The starting design is a 66-residue minibinder with two helices joined by a loop, laid along a largely helical DUF5082 domain-containing protein from Streptococcus.

Target: MSDFEEKRLASNAYNRAQASRYESLANQYQKAYDKKKAEIEKLESARKELSKQIQSYSEFRNAVSQYSTTISTDTFKGTRRDTFDKTLSKIATTMNTHQNEHEMNLAKLDAEIAKRKLELGDLGGAIGSAWNAVESFLAAIF

Starting binder: VARLFRSLVDDFAMILDLLRDARRSLRRHRRERRRRGGDDDDDDDDDFDDLFGALRSLARRASRSV

Computed backbone of the complex, before any changes:
Amino acid sequence: MSDFEEKRLASNAYNRAQASRYESLANQYQKAYDKKKAEIEKLESARKELSKQIQSYSEFRNAVSQYSTTISTDTFKGTRRDTFDKTLSKIATTMNTHQNEHEMNLAKLDAEIAKRKLELGDLGGAIGSAWNAVESFLAAIF
Amino acid sequence: VARLFRSLVDDFAMILDLLRDARRSLRRHRRERRRRGGDDDDDDDDDFDDLFGALRSLARRASRSV
Repeated sequence: MSDFEEKRLASNAYNRAQASRYESLANQYQKAYDKKKAEIEKLESARKELSKQIQSYSEFRNAVSQYSTTISTDTFKGTRRDTFDKTLSKIATTMNTHQNEHEMNLAKLDAEIAKRKLELGDLGGAIGSAWNAVESFLAAIF
Repeated sequence: VARLFRSLVDDFAMILDLLRDARRSLRRHRRERRRRGGDDDDDDDDDFDDLFGALRSLARRASRSV
């Protein structure tokens, strides 16, 4: 066997092994990509529903506030009215505080989704690089 | 994410309890007014029962999302 043919066979075996290795990596990265994308889609669906429920919370808070000014002091007054007003005030302050917490939680969810989208983009780049390597090693076969 | 919906469920449950306390005060006022010969129609507060219905609906929706 010629010295050239021996080197050609060794080079081709190396390039095929490397192409196979990067193909396996690309497939592993694709699985991780698909899983992360599905998780992001679930988070986005949950974010949409959470936002709707926070909006409903805000609308209910407004309805309670409007109701507390509707009952006339002419027909309902005294110690029981004072207790009633105190309870409605406690509802209003509780809902106001918790509204801020719910909106903060929504913002935290948005930040988590954004972070995962960046990770998804990085993984997409890694997949592309792995397939470019496969192509380069296969192209070196002679 | 289940924890964020649970936070809403807990919040609605607390508000429901407070709303019950407010309703209790209103019902005691209606009973005392009735004893003094007040008009029962003047004590009616249909809008308060509507608030209970709305809150229970919101709590049920939040619970389904947990």

The binder's first helix supplies most of the interface. Its Phe5 sits near target Leu50, its Asp11 hydrogen-bonds to target His98 and His102, and its far end reaches target Phe76 and Arg80. The second helix covers target Phe60 and Tyr67. All structures and binding effects here are computed rather than measured, so they may be mistaken.

## Mutant 1: Phe5 to Met, His29 to Tyr, Glu32 to Tyr

Binder Phe5 rests against target Glu49, Leu50 and Gln53. His29 touches target Phe76 and hydrogen-bonds to the Thr75 backbone, while Glu32 forms a salt bridge with target Arg80.

Changing all three gives a predicted loss. Met5 keeps the same neighbors, but Tyr29 trades the hydrogen bond for broader packing, and Tyr32 finds no stable partner. The missing polar links are a plausible cause.

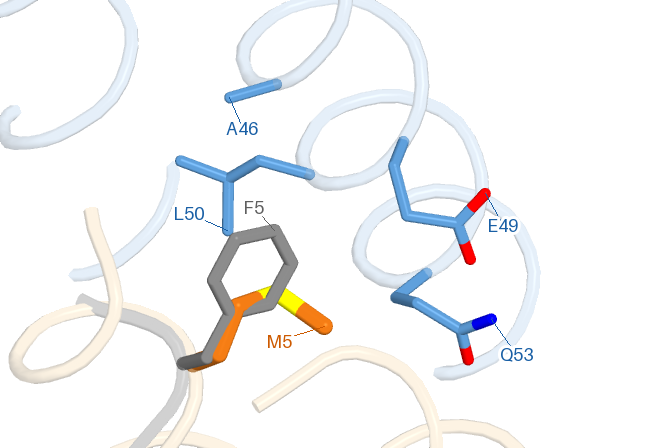
Phe5 to Met beside target Ala46, Glu49, Leu50 and Gln53, with the old side chain gray, the new one orange and target residues blue. Each close-up shows one of several predicted models, with close polar atoms joined by dashes; a bond that most other predictions lack is treated as absent in the text.

## Mutant 2: Ser7 to Tyr

Ser7, in the binder's first helix, only grazes target His102 and Asn105.

Tyrosine here is predicted to boost binding, and the mutant becomes the running best. Its ring lies against target Glu101 and His102, and it hydrogen-bonds to Glu101. It probably helps by reaching a polar surface that serine is too short to use.

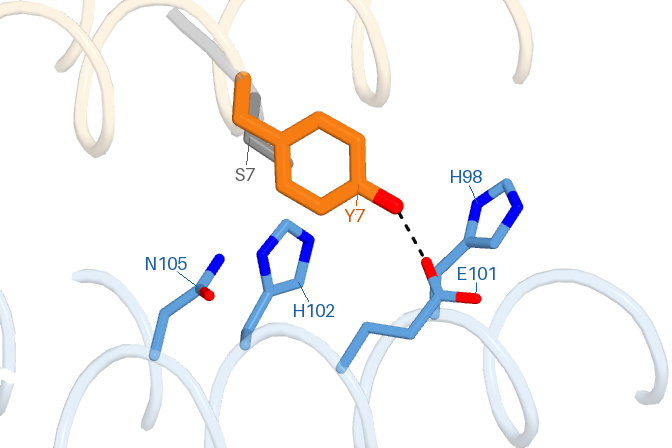
Ser7 to Tyr with target His98, Glu101, His102 and Asn105.

## Mutant 3: Arg28 to Gly, Asp39 to Pro

Binder Arg28 leans on target Arg80, putting two positive charges together. Asp39, in the loop, has no lasting target contact.

The ranking is essentially unchanged, and neither mutation is kept. Gly28 hardly reaches Arg80, and Pro39 stays off the interface. Reduced repulsion may be offset by lost packing.

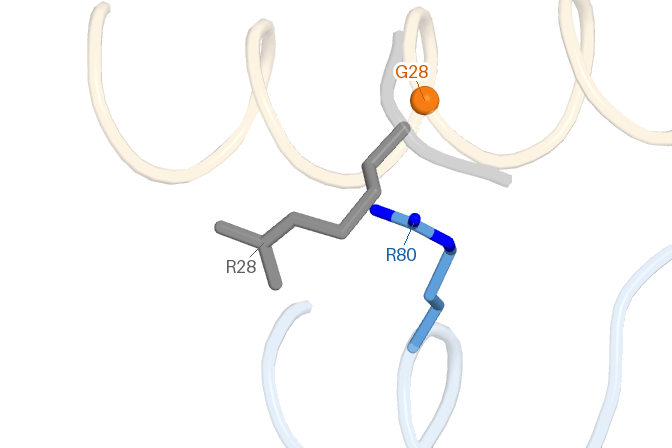
Arg28 to Gly near target Arg80.

## Mutant 4: Phe5 to Tyr, Tyr7 to His

Binder Phe5 covers target Glu49, Leu50 and Gln53, while Tyr7 engages target Glu101 and His102.

This pair ranks far lower than the running best. Tyr5 hydrogen-bonds to the backbone of target Ala46 and Leu50 but stops packing against Glu49 and Gln53. His7 retains the bond to Glu101 without packing against it. Hydrogen bonds apparently fail to compensate for poorer fit, though either mutation could be responsible.

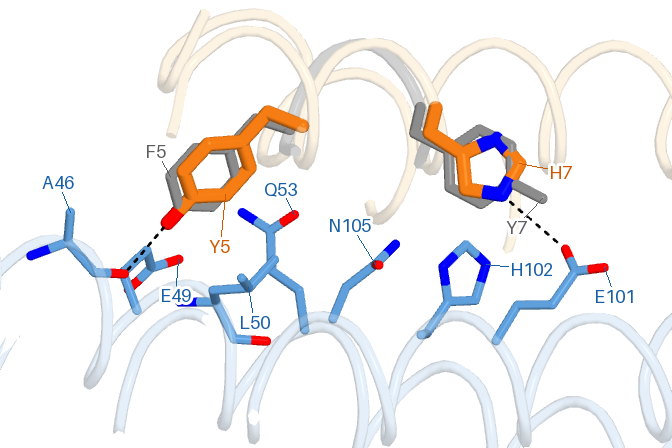
Phe5 to Tyr and Tyr7 to His with target Ala46, Glu49, Leu50, Gln53, Glu101, His102 and Asn105.

## Mutant 5: Phe5 to Val, Leu8 to Asn, Asp44 to Met

Besides Phe5 in its site around target Leu50, this alters Leu8, which touches target His102, and second-helix Asp44, which has a backbone hydrogen bond with target Tyr67.

The predicted loss is large, and the binder cannot be placed reliably enough to read its contacts. Shrinking one hydrophobic side chain and making its neighbor polar may undermine that end of the first helix.

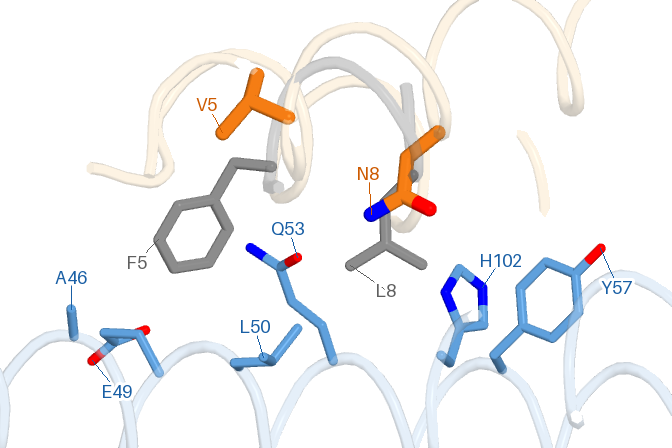
Phe5 to Val and Leu8 to Asn with target Ala46, Glu49, Leu50, Gln53, Tyr57 and His102.

## Mutant 6: Ser25 to Glu, Ser65 to Glu

Binder Ser25 sits loosely beside target Phe76, Arg80, Thr83 and Phe84. Ser65, near the binder's C-terminus, hydrogen-bonds to target Gln53.

The two glutamates bring a predicted gain, and both enter the running best. Glu25 forms a salt bridge with Arg80 and packs against Thr83 and Phe84. Glu65 gives up its hydrogen bond and lies near the like-charged target Glu49. Glu25 looks the likelier contributor, but neither is tested alone.

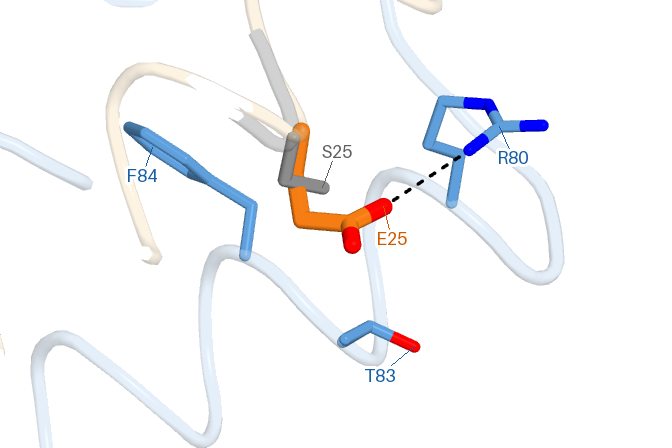
Ser25 to Glu with target Arg80, Thr83 and Phe84.

## Mutant 7: Asp44 to Phe, Leu55 to Met

Both sit in the binder's second helix, Asp44 with its backbone bond to target Tyr67 and Leu55 against target Phe60.

Together they are predicted to diminish binding. Phe44 keeps the bond and adds contact with target Ile71 and Phe76. Met55 still meets Phe60, although binder Leu58 no longer does. These contacts offer no clear explanation.

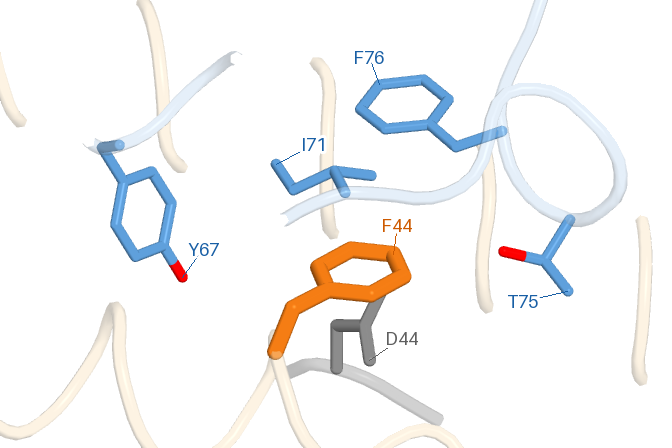
Asp44 to Phe with target Tyr67, Ile71, Thr75 and Phe76.

## Mutant 8: Met14 to Lys, Ala22 to Gly, Leu55 to Pro

Binder Met14 lies against target Thr94 and His98, Ala22 against target Phe84 and Thr87, and Leu55 against target Phe60.

The mutant ranks much lower. Lys14 loses steady contact and Gly22 only brushes its neighbors, while Pro55 still touches Phe60. Glycine and proline both tend to destabilize helices, so damage to the fold may compound the lost packing.

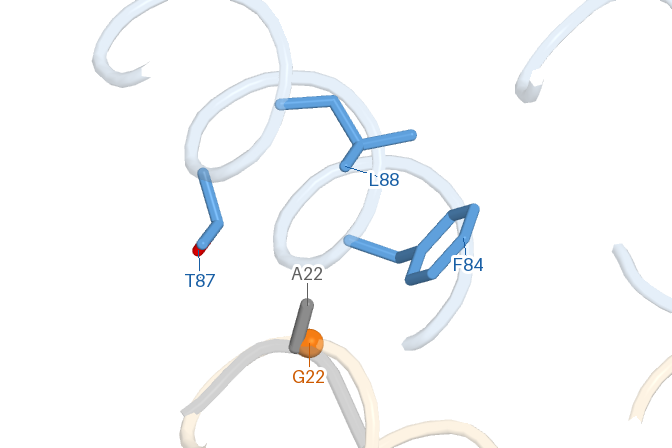
Ala22 to Gly with target Phe84, Thr87 and Leu88.

## Mutant 9: Glu25 to Asn, Asp41 to Gln, Leu51 to Lys

Binder Glu25 pairs with target Arg80, loop residue Asp41 has no regular partner, and Leu51 sits against target Phe60 and Tyr67.

A large predicted loss follows. Asn25 cannot make the salt bridge, and neither Gln41 nor Lys51 holds a target contact. Binder Phe48 and Ala54 also lose packing, suggesting that lysine beside this aromatic patch loosens the second helix.

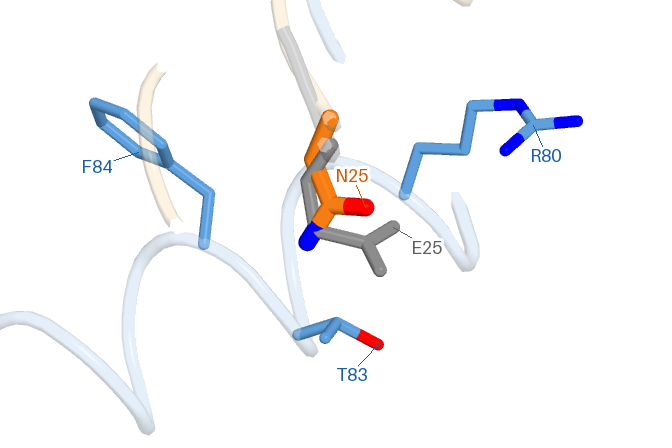
Glu25 to Asn with target Arg80, Thr83 and Phe84.

## Mutant 10: Asp11 to His

Asp11, in the binder's first helix, hydrogen-bonds to target Tyr57, His98 and His102.

Histidine ranks lower. It touches the same residues but keeps only the bond to His102. A compact carboxylate seems better suited to accepting hydrogen bonds from this cluster than a bulkier ring.

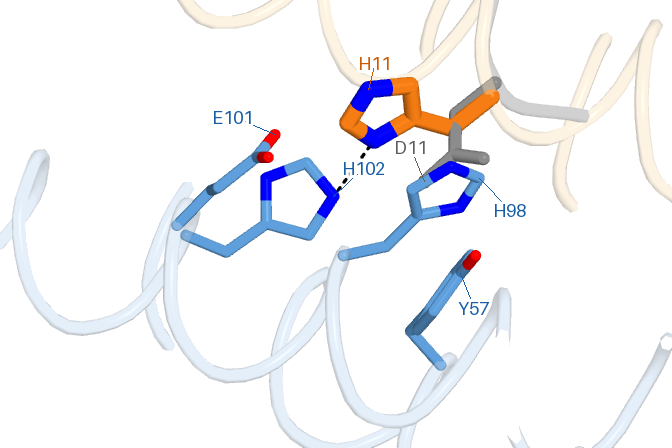
Asp11 to His with target Tyr57, His98, Glu101 and His102.

## Mutant 11: Ala62 to Pro

Ala62, late in the binder's second helix, makes only glancing contact with target Gln53.

This mutation is predicted to diminish binding sharply. Pro62 has no steady target contact, and binder Arg61 loses its salt bridge to target Glu49. Proline lacks the backbone NH a helix needs, so it may distort this end.

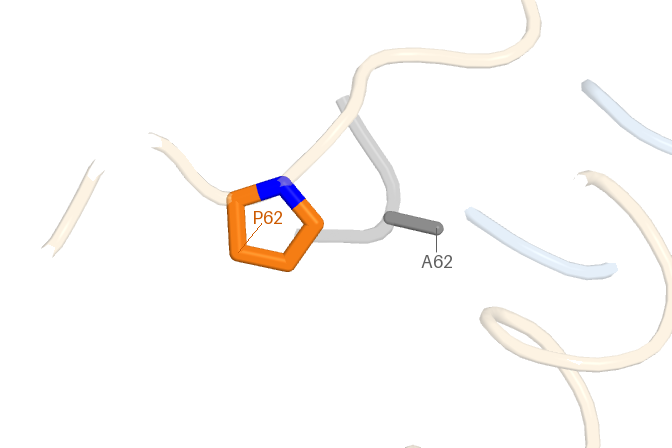
Ala62 to Pro, with the old binder overlaid on the new pose and no target residue near enough to draw.

## Mutant 12: Phe5 to Lys, Glu32 to Gln, Arg61 to Asn

Binder Phe5 and Arg61 both meet target Glu49 and Gln53, with Arg61 forming a salt bridge to Glu49. Glu32 forms another with target Arg80.

The combination falls far lower in the ranking. Lys5 just skims Gln53, Gln32 keeps only a hydrogen bond to Arg80, and Asn61 disengages. Losing charge pairing at both ends, along with the aromatic packing, probably adds up.

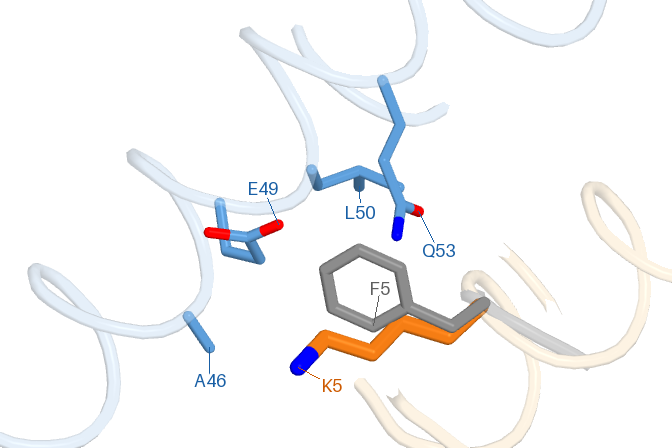
Phe5 to Lys with target Ala46, Glu49, Leu50 and Gln53.

## Mutant 13: Ala62 to His

Binder Ala62, only lightly touching target Gln53, now receives a ring.

The result is a large predicted loss. His62 packs against Gln53, but binder Arg61 loses both its salt bridge to target Glu49 and its backbone hydrogen bond with Gln53. Taken with the proline result, this suggests that position 62 needs a small, helix-friendly residue that leaves Arg61 in place.

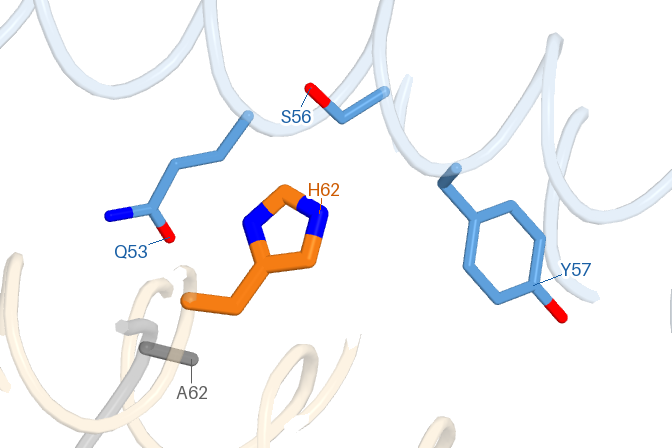
Ala62 to His with target Gln53, Ser56 and Tyr57.

## Mutant 14: Leu18 to Trp

Leu18, midway along the binder's first helix, contacts target Lys90 and Ile91.

Predicted binding stays about level, so leucine remains. Trp18 also reaches target Thr94, while binder Met14 loses contact with target His98. There seems to be room for the larger ring, but no net benefit.

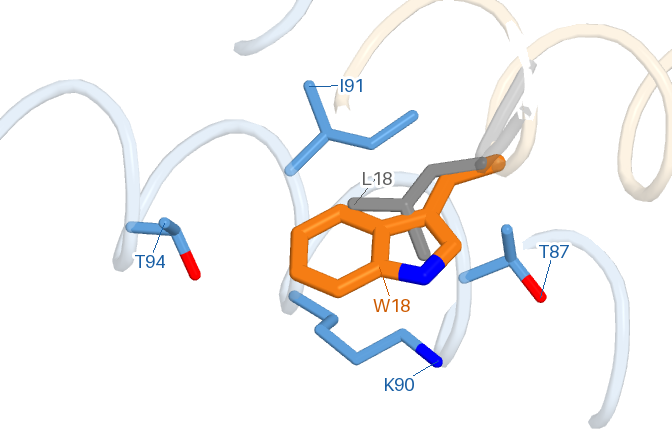
Leu18 to Trp with target Thr87, Lys90, Ile91 and Thr94.

## Mutant 15: Phe12 to Trp, Arg28 to Gly, Leu55 to Asn

Binder Phe12 rests on target Tyr57, Arg28 sits by the like-charged target Arg80, and Leu55 touches target Phe60.

This mutant ranks higher and becomes the running best, with all three mutations. Trp12 spans Tyr57 and Phe60, and binder Ile15 now reaches Phe60 too. Gly28 removes the repulsion, and Asn55 stays against Phe60. Since Gly28 made little difference in mutant 3, fuller aromatic packing by Trp12 is a reasonable but unconfirmed explanation.

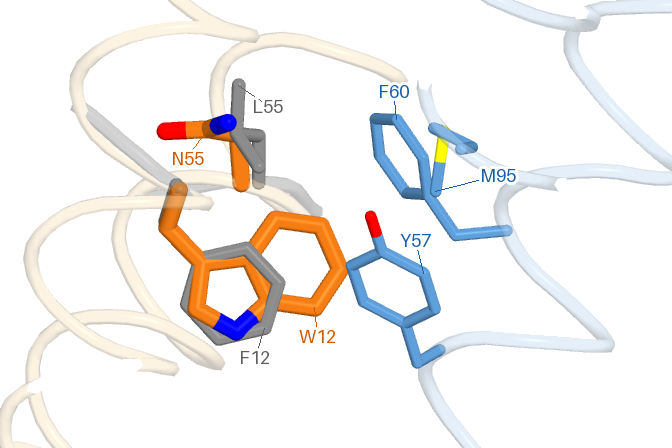
Phe12 to Trp and Leu55 to Asn with target Tyr57, Phe60 and Met95.

## Mutant 16: Phe5 to Ile, Leu19 to Ala, Leu51 to Ile

Binder Phe5 lies on target Glu49, Leu50 and Gln53, Leu19 on target Phe60 and Ile91, and Leu51 on target Phe60, Val64 and Tyr67.

These mutations are predicted to diminish binding greatly. Ile5 has no stable contact, Ala19 scarcely reaches its neighbors, and Ile51 keeps only Tyr67. All remain hydrophobic, so size and shape probably matter as well.

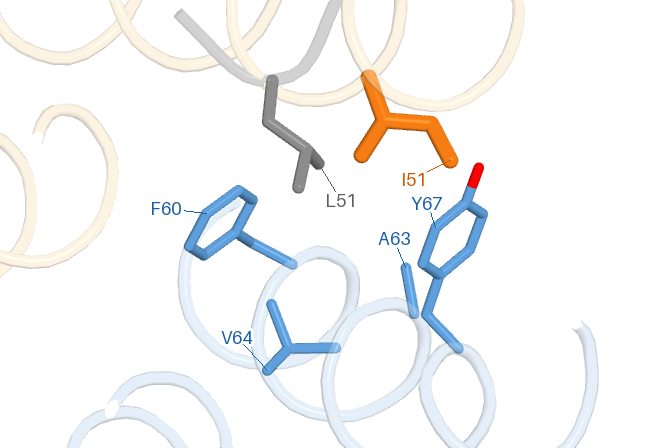
Leu51 to Ile with target Phe60, Ala63, Val64 and Tyr67.

## The best design and what the target favors

Mutant 15 is the overall best, ranking far higher than the start with a confidently predicted interface. It carries Tyr7, Trp12, Glu25, Gly28, Asn55 and Glu65.

Final binder: VARLFRYLVDDWAMILDLLRDARRELRGHRRERRRRGGDDDDDDDDDFDDLFGANRSLARRASREV

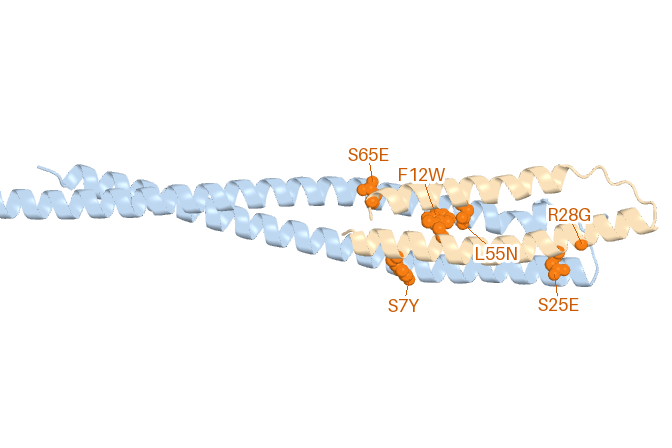
The final complex, with the target pale blue, the binder pale orange and side chains that differ from the start as orange spheres.

The predictions favor a hydrophobic center, with binder Trp12, Ile15, Leu19 and Leu51 gathered around target Phe60. Phenylalanine appears to suit binder position 5: every mutant replacing it ranks lower, though each also carries other mutations.

Around that center, they favor matched polar groups. Single mutations support Tyr7 beside target Glu101 and His102, and Asp11 among target Tyr57, His98 and His102. Combined mutations suggest acidic residues at binder positions 25 and 32 for target Arg80, and arginine at 61 for target Glu49.

The predictions argue against proline or a bulky ring at binder position 62 and, less directly, against shrinking the central hydrophobic residues or putting lysine at 5, 14 or 51. Extra bulk at binder position 18 is tolerated but brings no predicted gain.